# Side-chain choices in a nanobody against an FHA domain protein

The starting design was a 125-residue nanobody, modelled with its CDR2 and CDR3 loops against the strands and adjoining loops of an FHA domain-containing protein from Coriobacteriales.

Target sequence: MTGEALGINGARCIVGRERAAADVVLRDPNVSRRHAQLTYTGSDWSIEDLNSTNGTLVNNRRISRCPLRDGDLLTFGLSTFEFRG

Starting nanobody: EVQLVESGGGLVQPGGSLRLSCAASGFTFSTYEMSWVRQAPGKGLEWVATIGQSNSGTYYVDSVKGRFTISRDNAKKSLYLQMNSLRAEDTAVYYCARVRLIIDFRGIGIKILHRGQGTLVTVSS

Predicted structure:
Amino acid sequence: MTGEALGINGARCIVGRERAAADVVLRDPNVSRRHAQLTYTGSDWSIEDLNSTNGTLVNNRRISRCPLRDGDLLTFGLSTFEFRG
Amino acid sequence: EVQLVESGGGLVQPGGSLRLSCAASGFTFSTYEMSWVRQAPGKGLEWVATIGQSNSGTYYVDSVKGRFTISRDNAKKSLYLQMNSLRAEDTAVYYCARVRLIIDFRGIGIKILHRGQGTLVTVSS
């Protein structure tokens, strides 16, 4: 009972344009089908660009992979989001 | 001064339609994501729909998908919500909101930066 309430299994979240390929679907044509991946590392989150066409920005800086903190600004295509860890 | 003025609410029967409008002023409308949120009697605010800076990037709460359409006209600084196949549970005060999009592992949310005074939609036989 208790162990199955919430696990860190699937502490990997793909952000993308296409429901078949992403866990979080963005309805922005400038977002790649699989654009970026959020990963939980046991205590912190990180983000990795998945070789997207338009790139991934964290706090307006283009990244390949970097740590994330609550309140960081993430940009995928033309869409900017505040990350909530 | 940011102002958001909603209109178009009213009394409608189940299955009917309404179109809500929101006139925006006091900010660069085209550079902000916008949302409709609603508050049913005795309930908290519920997110309804969000639209990106153009008419792309639309998001809807599951209960309104296929029935409601959010749109915007940046030249007129206006936001719209076309509501079709209305149901009693859609009864609420509807607010136009300037928002910041939020993302986490569960999905997308909003943070309301400004909202208008609201327009009442009543769906009743």
């Amino acid at each position: 009972m208790t162990g199955e309430a919430l696990g860190i299994n699937g502490a990997r979240c793909i952000v993308g344009r296409e429901r078949a390929a992403a866990d979080v679907v963005l309805r922005d044509p400038n977002v790649s089908r699989r654009h970026a991946q959020l990963t939980y590392t046991g205590s912190d989150w990180s983000i990795e660009d998945l070789n997207s066409t338009n790139g991934t920005l964290v706090n307006n800086r283009r990244i390949s992979r970097c740590p994330l903190r609550d309140g960081d600004l993430l940009t995928f295509g033309l869409s900017t989001f505040e990350f909530r860890g | 001064e940011v102002q958001l003025v909603e209109s178009g609410g009213g009394l409608v029967q189940p299955g009917g339609s309404l179109r809500l409008s929101c006139a925006a002023s006091g900010f660069t409308f085209s550079t902000y994501e916008m949302s409709w949120v609603r508050q049913a009697p005795g309930k908290g605010l519920e997110w309804v729909a969000t639209i990106g800076q153009s008419n792309s990037g639309t998001y809807y709460v599951d209960s309104v998908k296929g029935r409601f359409t959010i749109s915007r006209d940046n030249a007129k600084k206006s936001l719209y919500l076309q509501m079709n196949s209305l149901r009693a549970e859609d009864t609420a005060v509807y607010y136009c909101a300037r928002v910041r999009l939020i993302i986490d592992f569960r999905g997308i949310g909003i943070k309301i930066l400004h909202r208008g005074q609201g327009t009442l939609v009543t769906v009743s036989s």

Residues are numbered sequentially along each chain, without an antibody scheme. In CDR3, Leu101 and Ile103 hydrogen-bonded backbone to backbone with the target's Glu82 to Arg84 segment, while Ile103, Phe105 and Ile108 lay against hydrophobic strand residues. In CDR2, Gly57 and Tyr59 met target Arg27.

Structures and outcomes alike were computed rather than measured, with each effect on binding assessed from the interface of a predicted complex. Each variant was made from, and compared with, the current lead, initially the starting design.

## 1. Arg100 to Asn

After mutation of Arg100 to Asn in CDR3, the binder was predicted to hold the target more loosely than the current lead did. The arginine had rested against target Glu82 and formed a salt bridge with it. Asparagine is shorter and neutral, so losing that pairing was a likely cause, although the variant could not be placed reliably on the target.

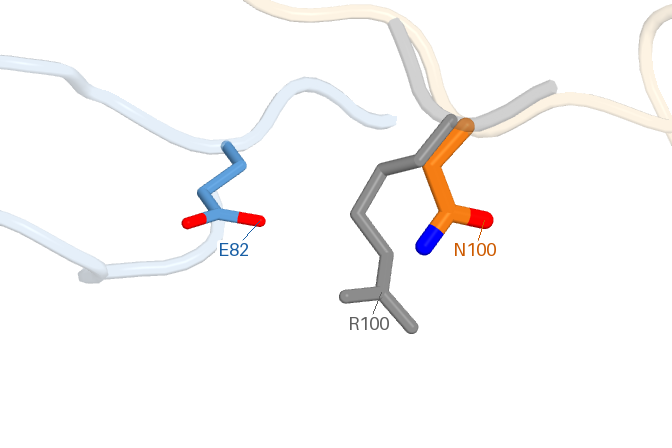
Arg100 to Asn beside target Glu82, with the old side chain in gray, the new one in orange and the target in blue. The close-ups each come from a single predicted structure, whose polar contacts are dashed; the text goes by what most predictions agree on, which may be fewer bonds.

## 2. Tyr59 to Met

Mutating Tyr59 to Met in CDR2 pushed predicted binding sharply downward. The tyrosine had lain against target Arg27 and hydrogen-bonded to its backbone. Methionine has neither ring nor hydroxyl, which may explain the loss, but the modelled complex was too uncertain to show its contacts.

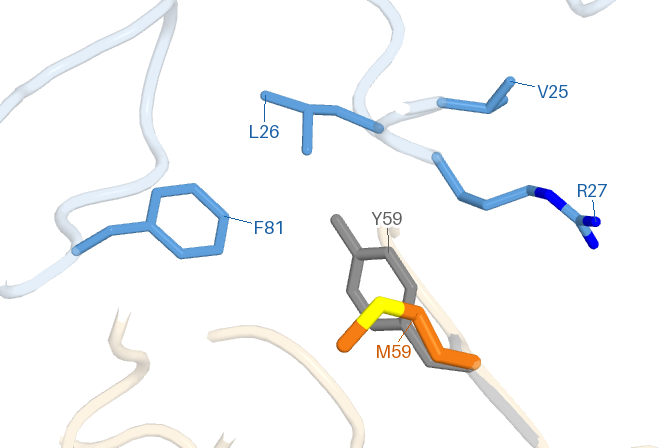
Tyr59 to Met, laid onto the earlier design's pose, near target Leu26 and Arg27.

## 3. Ile103 to Leu

Given Ile103 to Leu in CDR3, binding was expected to be essentially unaltered. Leucine kept the backbone hydrogen bonds to target Glu82 and Arg84 and the contacts with Val24 and Phe81, while exchanging Val15 for Phe76. Binder Asp104 also came against target Arg84. This hydrophobic patch appeared to accept either isomer.

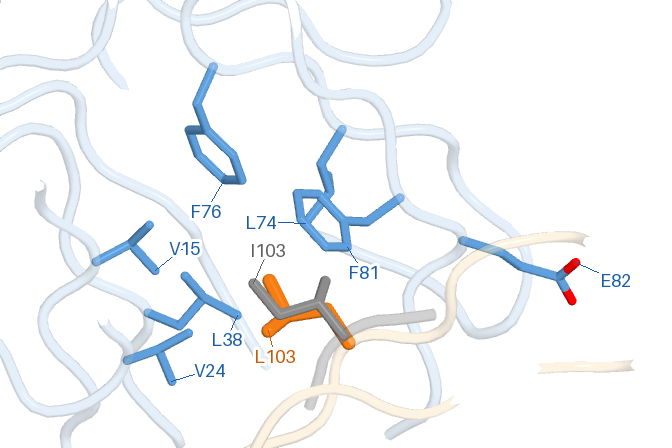
Ile103 to Leu among target Val15, Val24, Phe76 and Phe81.

## 4. Gly57 to Ile

The predicted effect of Gly57 to Ile in CDR2 was to strengthen binding greatly. Glycine had offered a backbone hydrogen bond to target Arg27, whereas isoleucine nestled against Asp28 and Leu78. Spanning these target loops with a nonpolar side chain apparently outweighed the loss of that bond and of binder Ile108's contacts with target Val24 and Leu26. This variant became the current lead.

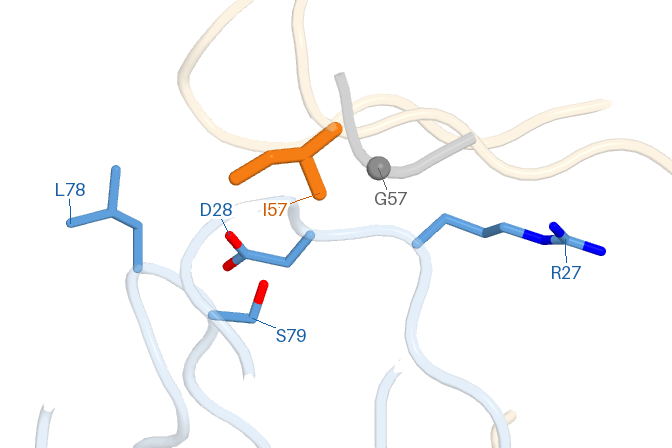
Gly57 to Ile near target Arg27, Asp28 and Leu78.

## 5. Ile103 to Leu

With Ile103 to Leu in place, now alongside Ile57, computed binding was about the same as for the current lead. Leucine retained the backbone bonds and the packing against target Val24 and Phe81 but gave up Val15 and Phe83. Binder Ile108 regained target Val24 and Leu26, while binder Phe105 left Cys13. The gains and losses seemed to cancel.

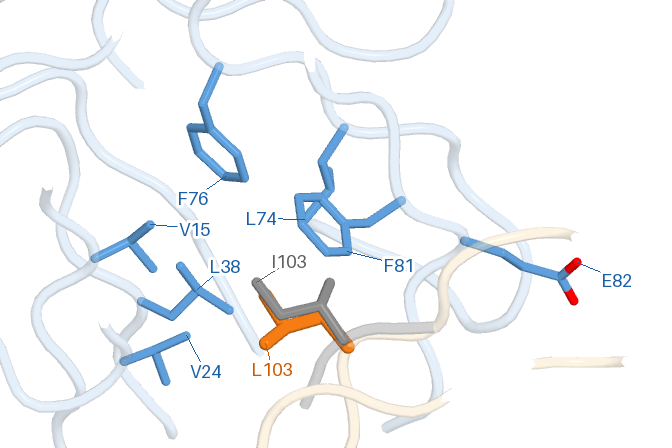
Ile103 to Leu with target Val15, Val24, Phe81 and Glu82.

## 6. Ile103 to Val

Ile103 to Val produced much weaker predicted binding. The backbone hydrogen bonds survived, but of target Val15, Val24, Phe81 and Phe83, valine reached only Phe81. Since leucine was tolerated and valine is one carbon smaller, reach probably mattered more here than branching.

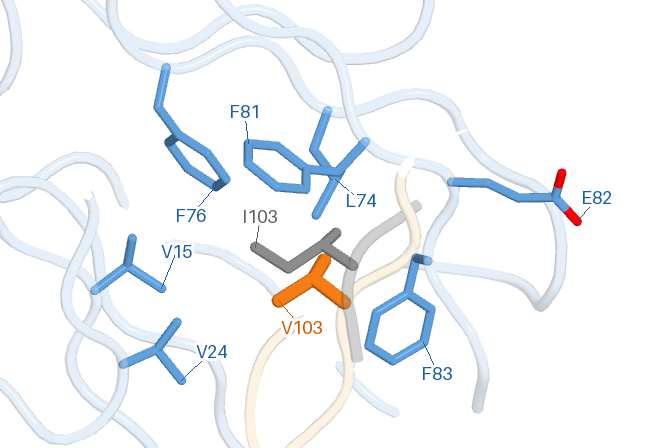
Ile103 to Val among target Val15, Val24, Phe81 and Phe83.

## 7. Ile57 to Arg

After mutation of Ile57 to Arg, the modelled binder held on far more loosely than the current lead. Arginine still touched target Asp28 but traded Leu78 for packing and a hydrogen bond with Ser79. Nearby, binder Thr58 gained hydrogen bonds to target Arg27 as binder Tyr59 lost its packing there. The new polar contacts apparently could not replace the lost nonpolar fit.

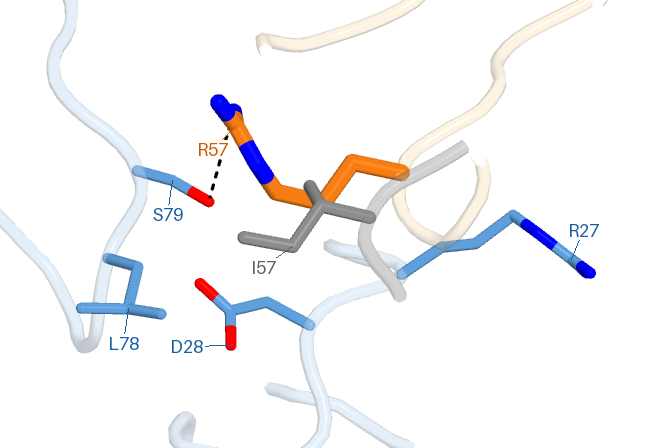
Ile57 to Arg near target Asp28, Leu78 and Ser79.

## 8. Tyr59 to Met

Tyr59 to Met, this time in the Ile57 background, drove computed binding steeply downward. Tyrosine had contacted target Leu26 and Arg27 and bonded to the Arg27 backbone, whereas methionine found no lasting partner. Binder Ile102 and Ile103 also lost target Glu82 and Val15, respectively, suggesting that the disturbance extended to CDR3.

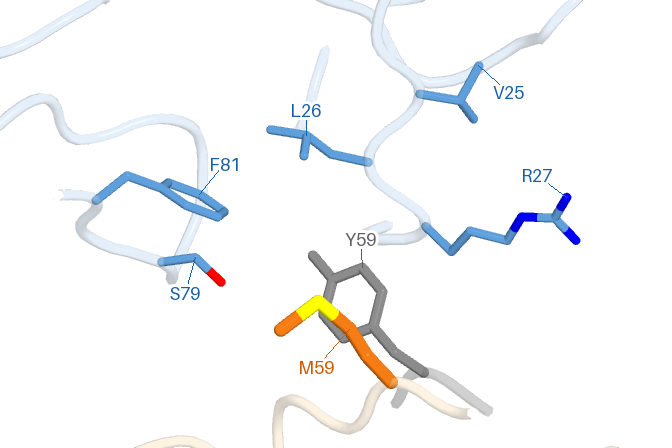
Tyr59 to Met beside target Val25, Leu26 and Arg27.

## 9. Leu101 to Phe

Given Leu101 to Phe in CDR3, the expectation was diminished binding. Phenylalanine preserved the contact with target Phe81 and the backbone bond to Glu82, and also reached Ser79. However, binder Lys111 lost a salt bridge to target Glu82, and binder Ile103 lost Val15. The bulky ring may have gained its extra contact at the expense of the surrounding loop.

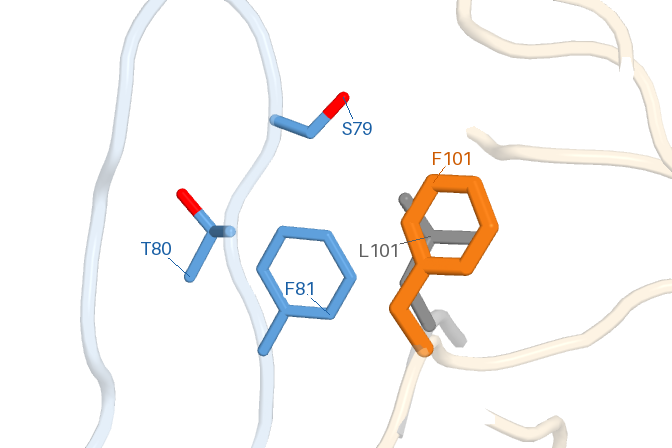
Leu101 to Phe against target Ser79, Thr80 and Phe81.

## 10. Ile108 to Phe

What Ile108 to Phe did to predicted binding was weaken it. This CDR3 residue kept its contact with target Phe81 and added Leu26, but binder Ile103 parted from target Val15. As at position 101, a larger, stiffer side chain may have unsettled the neighbouring packing.

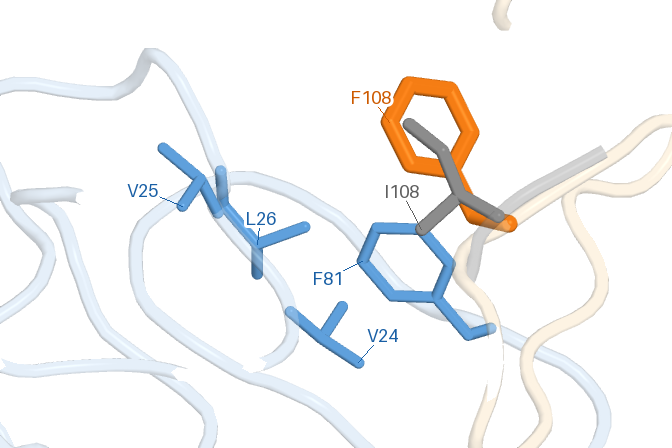
Ile108 to Phe near target Val24, Leu26 and Phe81.

## 11. Phe105 to Trp

With Phe105 to Trp in CDR3, modelled binding roughly matched that of the current lead. Both rings lay against target Trp45, but tryptophan left Cys13 for Met1, Thr2 and Gly3. There seemed to be room for a larger aromatic group by the target's N terminus, though no clear reward for it.

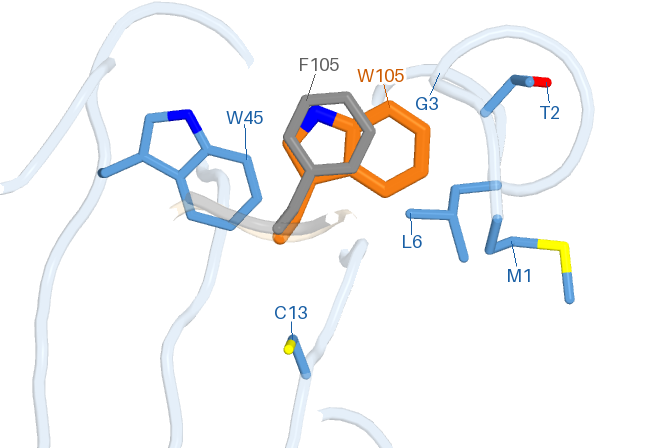
Phe105 to Trp with target Met1, Thr2, Gly3, Cys13 and Trp45.

## 12. Tyr59 to Phe

Tyr59 to Phe yielded far weaker computed binding. The ring still touched target Leu26, but both the packing and the hydrogen bond with Arg27 disappeared. In CDR3, Ile102 lost target Glu82 and Ile103 lost Val15 and Val24, although Ile108 picked up Val24. Because only a hydroxyl was removed, its bond to the target backbone was probably an important anchor, consistent with both methionine variants.

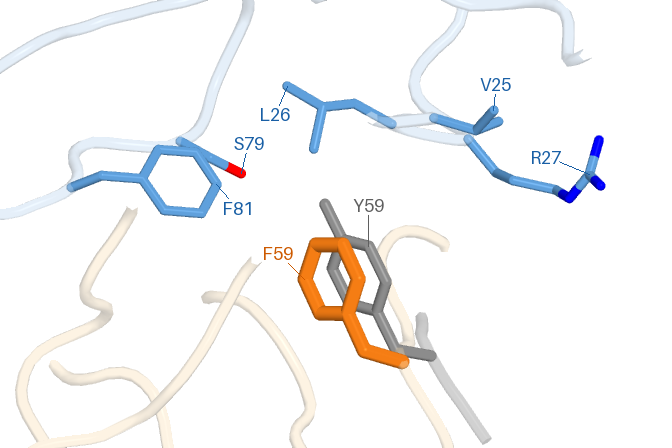
Tyr59 to Phe beside target Leu26 and Arg27.

## 13. Gln53 to Ile

After mutation of Gln53 to Ile in CDR2, the binder was predicted to grip the target more tightly than the current lead did. Glutamine had made no consistent contact, and isoleucine only grazed target Leu78. A nonpolar neighbour may suit that leucine, though so light a contact did not fully explain the gain. The variant, carrying Ile53 and Ile57, became the current lead.

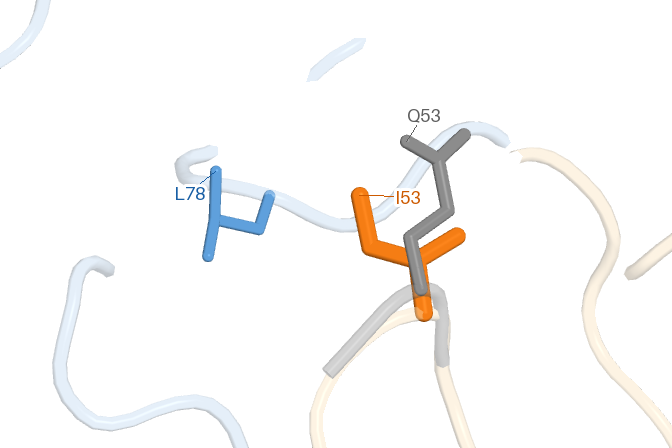
Gln53 to Ile near target Leu78.

## 14. Thr50 to Tyr

Thr50 to Tyr in CDR2 sent predicted binding a long way downward. Neither residue engaged the target consistently, yet binder Ser56 lost target Pro29 and binder Ile103 lost Val15. The effect was presumably indirect, perhaps because the large ring crowded the binder's own loops.

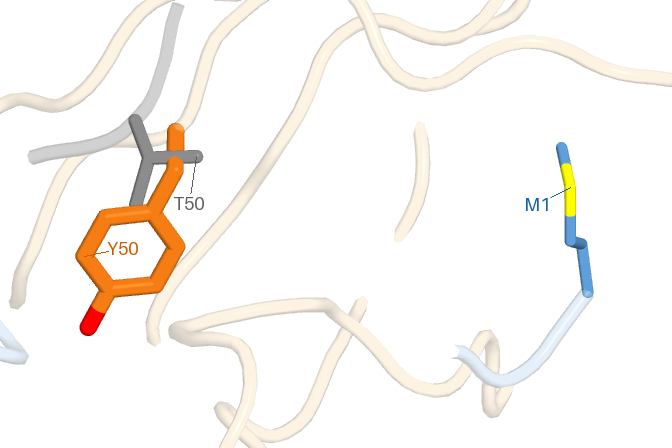
Thr50 to Tyr with target Met1.

## 15. Leu101 to Met

Given Leu101 to Met, expected binding was little changed. Methionine reproduced leucine's contact with target Phe81 and its backbone bond to Glu82. Together with the phenylalanine variant, this suggested that a medium-sized, nonaromatic side chain suited the position.

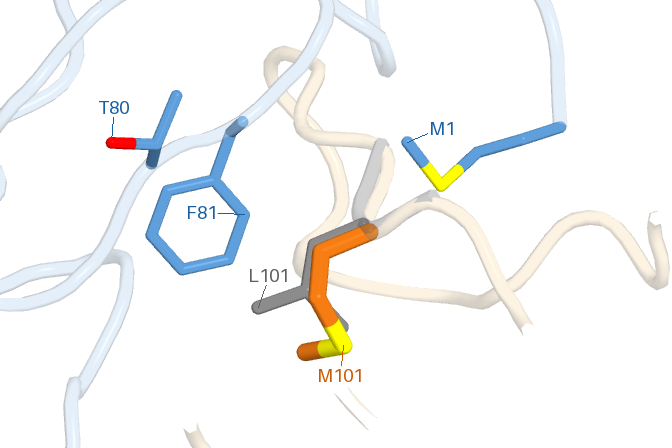
Leu101 to Met near target Thr80 and Phe81.

## 16. Gly109 to Asp

The computed effect of Gly109 to Asp in CDR3 was to strengthen binding. Glycine had merely brushed target Met1, whereas aspartate formed a salt bridge with Arg84. Binder Asp104 gained a salt bridge to the same arginine, so better charge complementarity was the likely explanation. Asp109 joined Ile53 and Ile57 in the current lead.

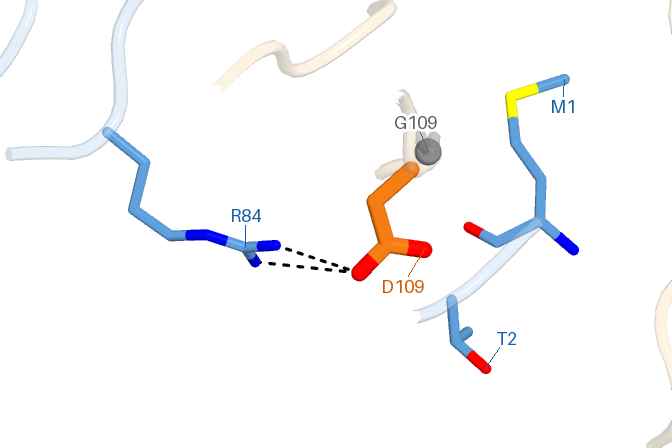
Gly109 to Asp with target Met1, Thr2 and Arg84.

## 17. Ser56 to Ala

With Ser56 to Ala in CDR2, predicted binding stayed about level with the current lead. Both small side chains rested against target Pro29, implying that the serine hydroxyl contributed little.

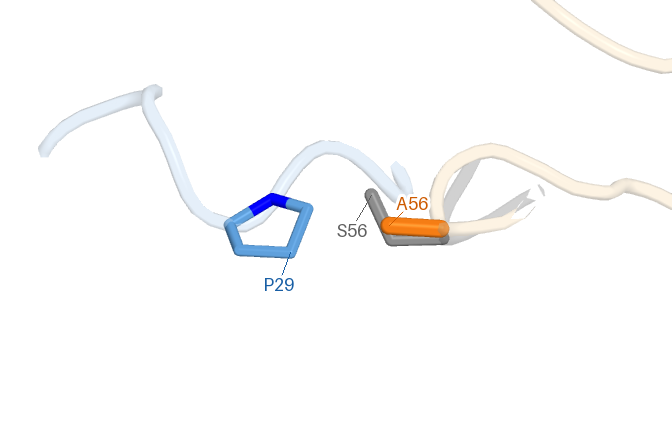
Ser56 to Ala beside target Pro29.

## 18. Glu33 to Leu

Glu33 to Leu in CDR1 produced much weaker modelled binding. Glutamate had only skimmed target Thr80, and leucine made no persistent contact. In CDR2, however, Ile53 lost target Leu78, Ser56 lost Pro29, and Tyr59 lost its hydrogen bond to Arg27. Glu33 may therefore have helped to position that loop.

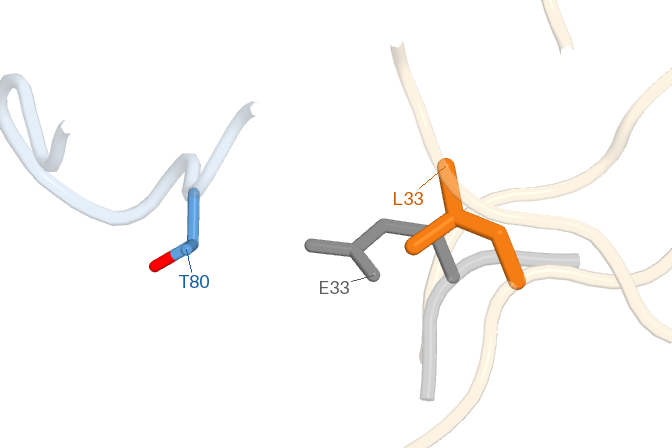
Glu33 to Leu near target Thr80.

## The final design

The best design was variant 16, which combined Gln53 to Ile, Gly57 to Ile and Gly109 to Asp. Its predicted binding was far better than that of the starting design, and its interface was modelled with confidence.

Final nanobody: EVQLVESGGGLVQPGGSLRLSCAASGFTFSTYEMSWVRQAPGKGLEWVATIGISNSITYYVDSVKGRFTISRDNAKKSLYLQMNSLRAEDTAVYYCARVRLIIDFRGIDIKILHRGQGTLVTVSS

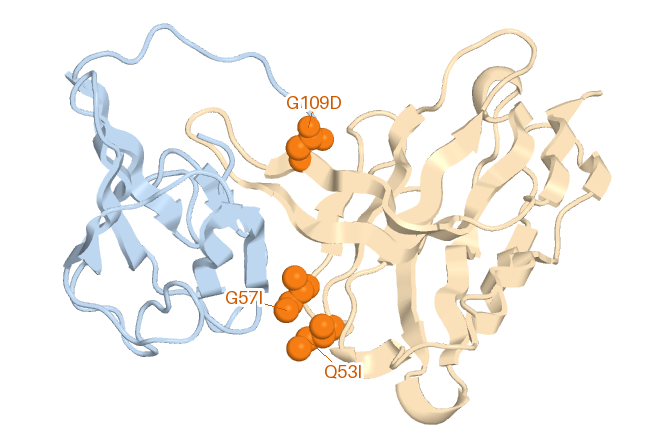
The final complex, with the target in pale blue, the binder in pale orange and the side chains that differ from the start as orange spheres.

## What this target wants from a binder

The predictions favored a CDR3 that paired its backbone with target Glu82 and Arg84 and covered the hydrophobic surface around Val24 and Phe81. Binder position 103 needed the reach of isoleucine or leucine, position 101 accepted leucine or methionine, and position 108 did better with isoleucine than phenylalanine. Either phenylalanine or tryptophan at 105 suited target Trp45. Opposite charges completed this region, with binder Arg100 facing target Glu82 and binder Asp104 and Asp109 facing target Arg84.

In CDR2, the predictions favored tyrosine at 59, hydrogen-bonded to the target's Arg27 backbone, and isoleucines at 53 and 57 beside target Leu78. Serine or alanine served at 56.

They argued against shortening binder residue 103, placing phenylalanine at 101 or 108, putting arginine at 57, and giving up Arg100 or the Tyr59 hydroxyl. They also disfavored tyrosine in place of Thr50 and leucine in place of Glu33, even though those binder positions had little or no direct contact with the target.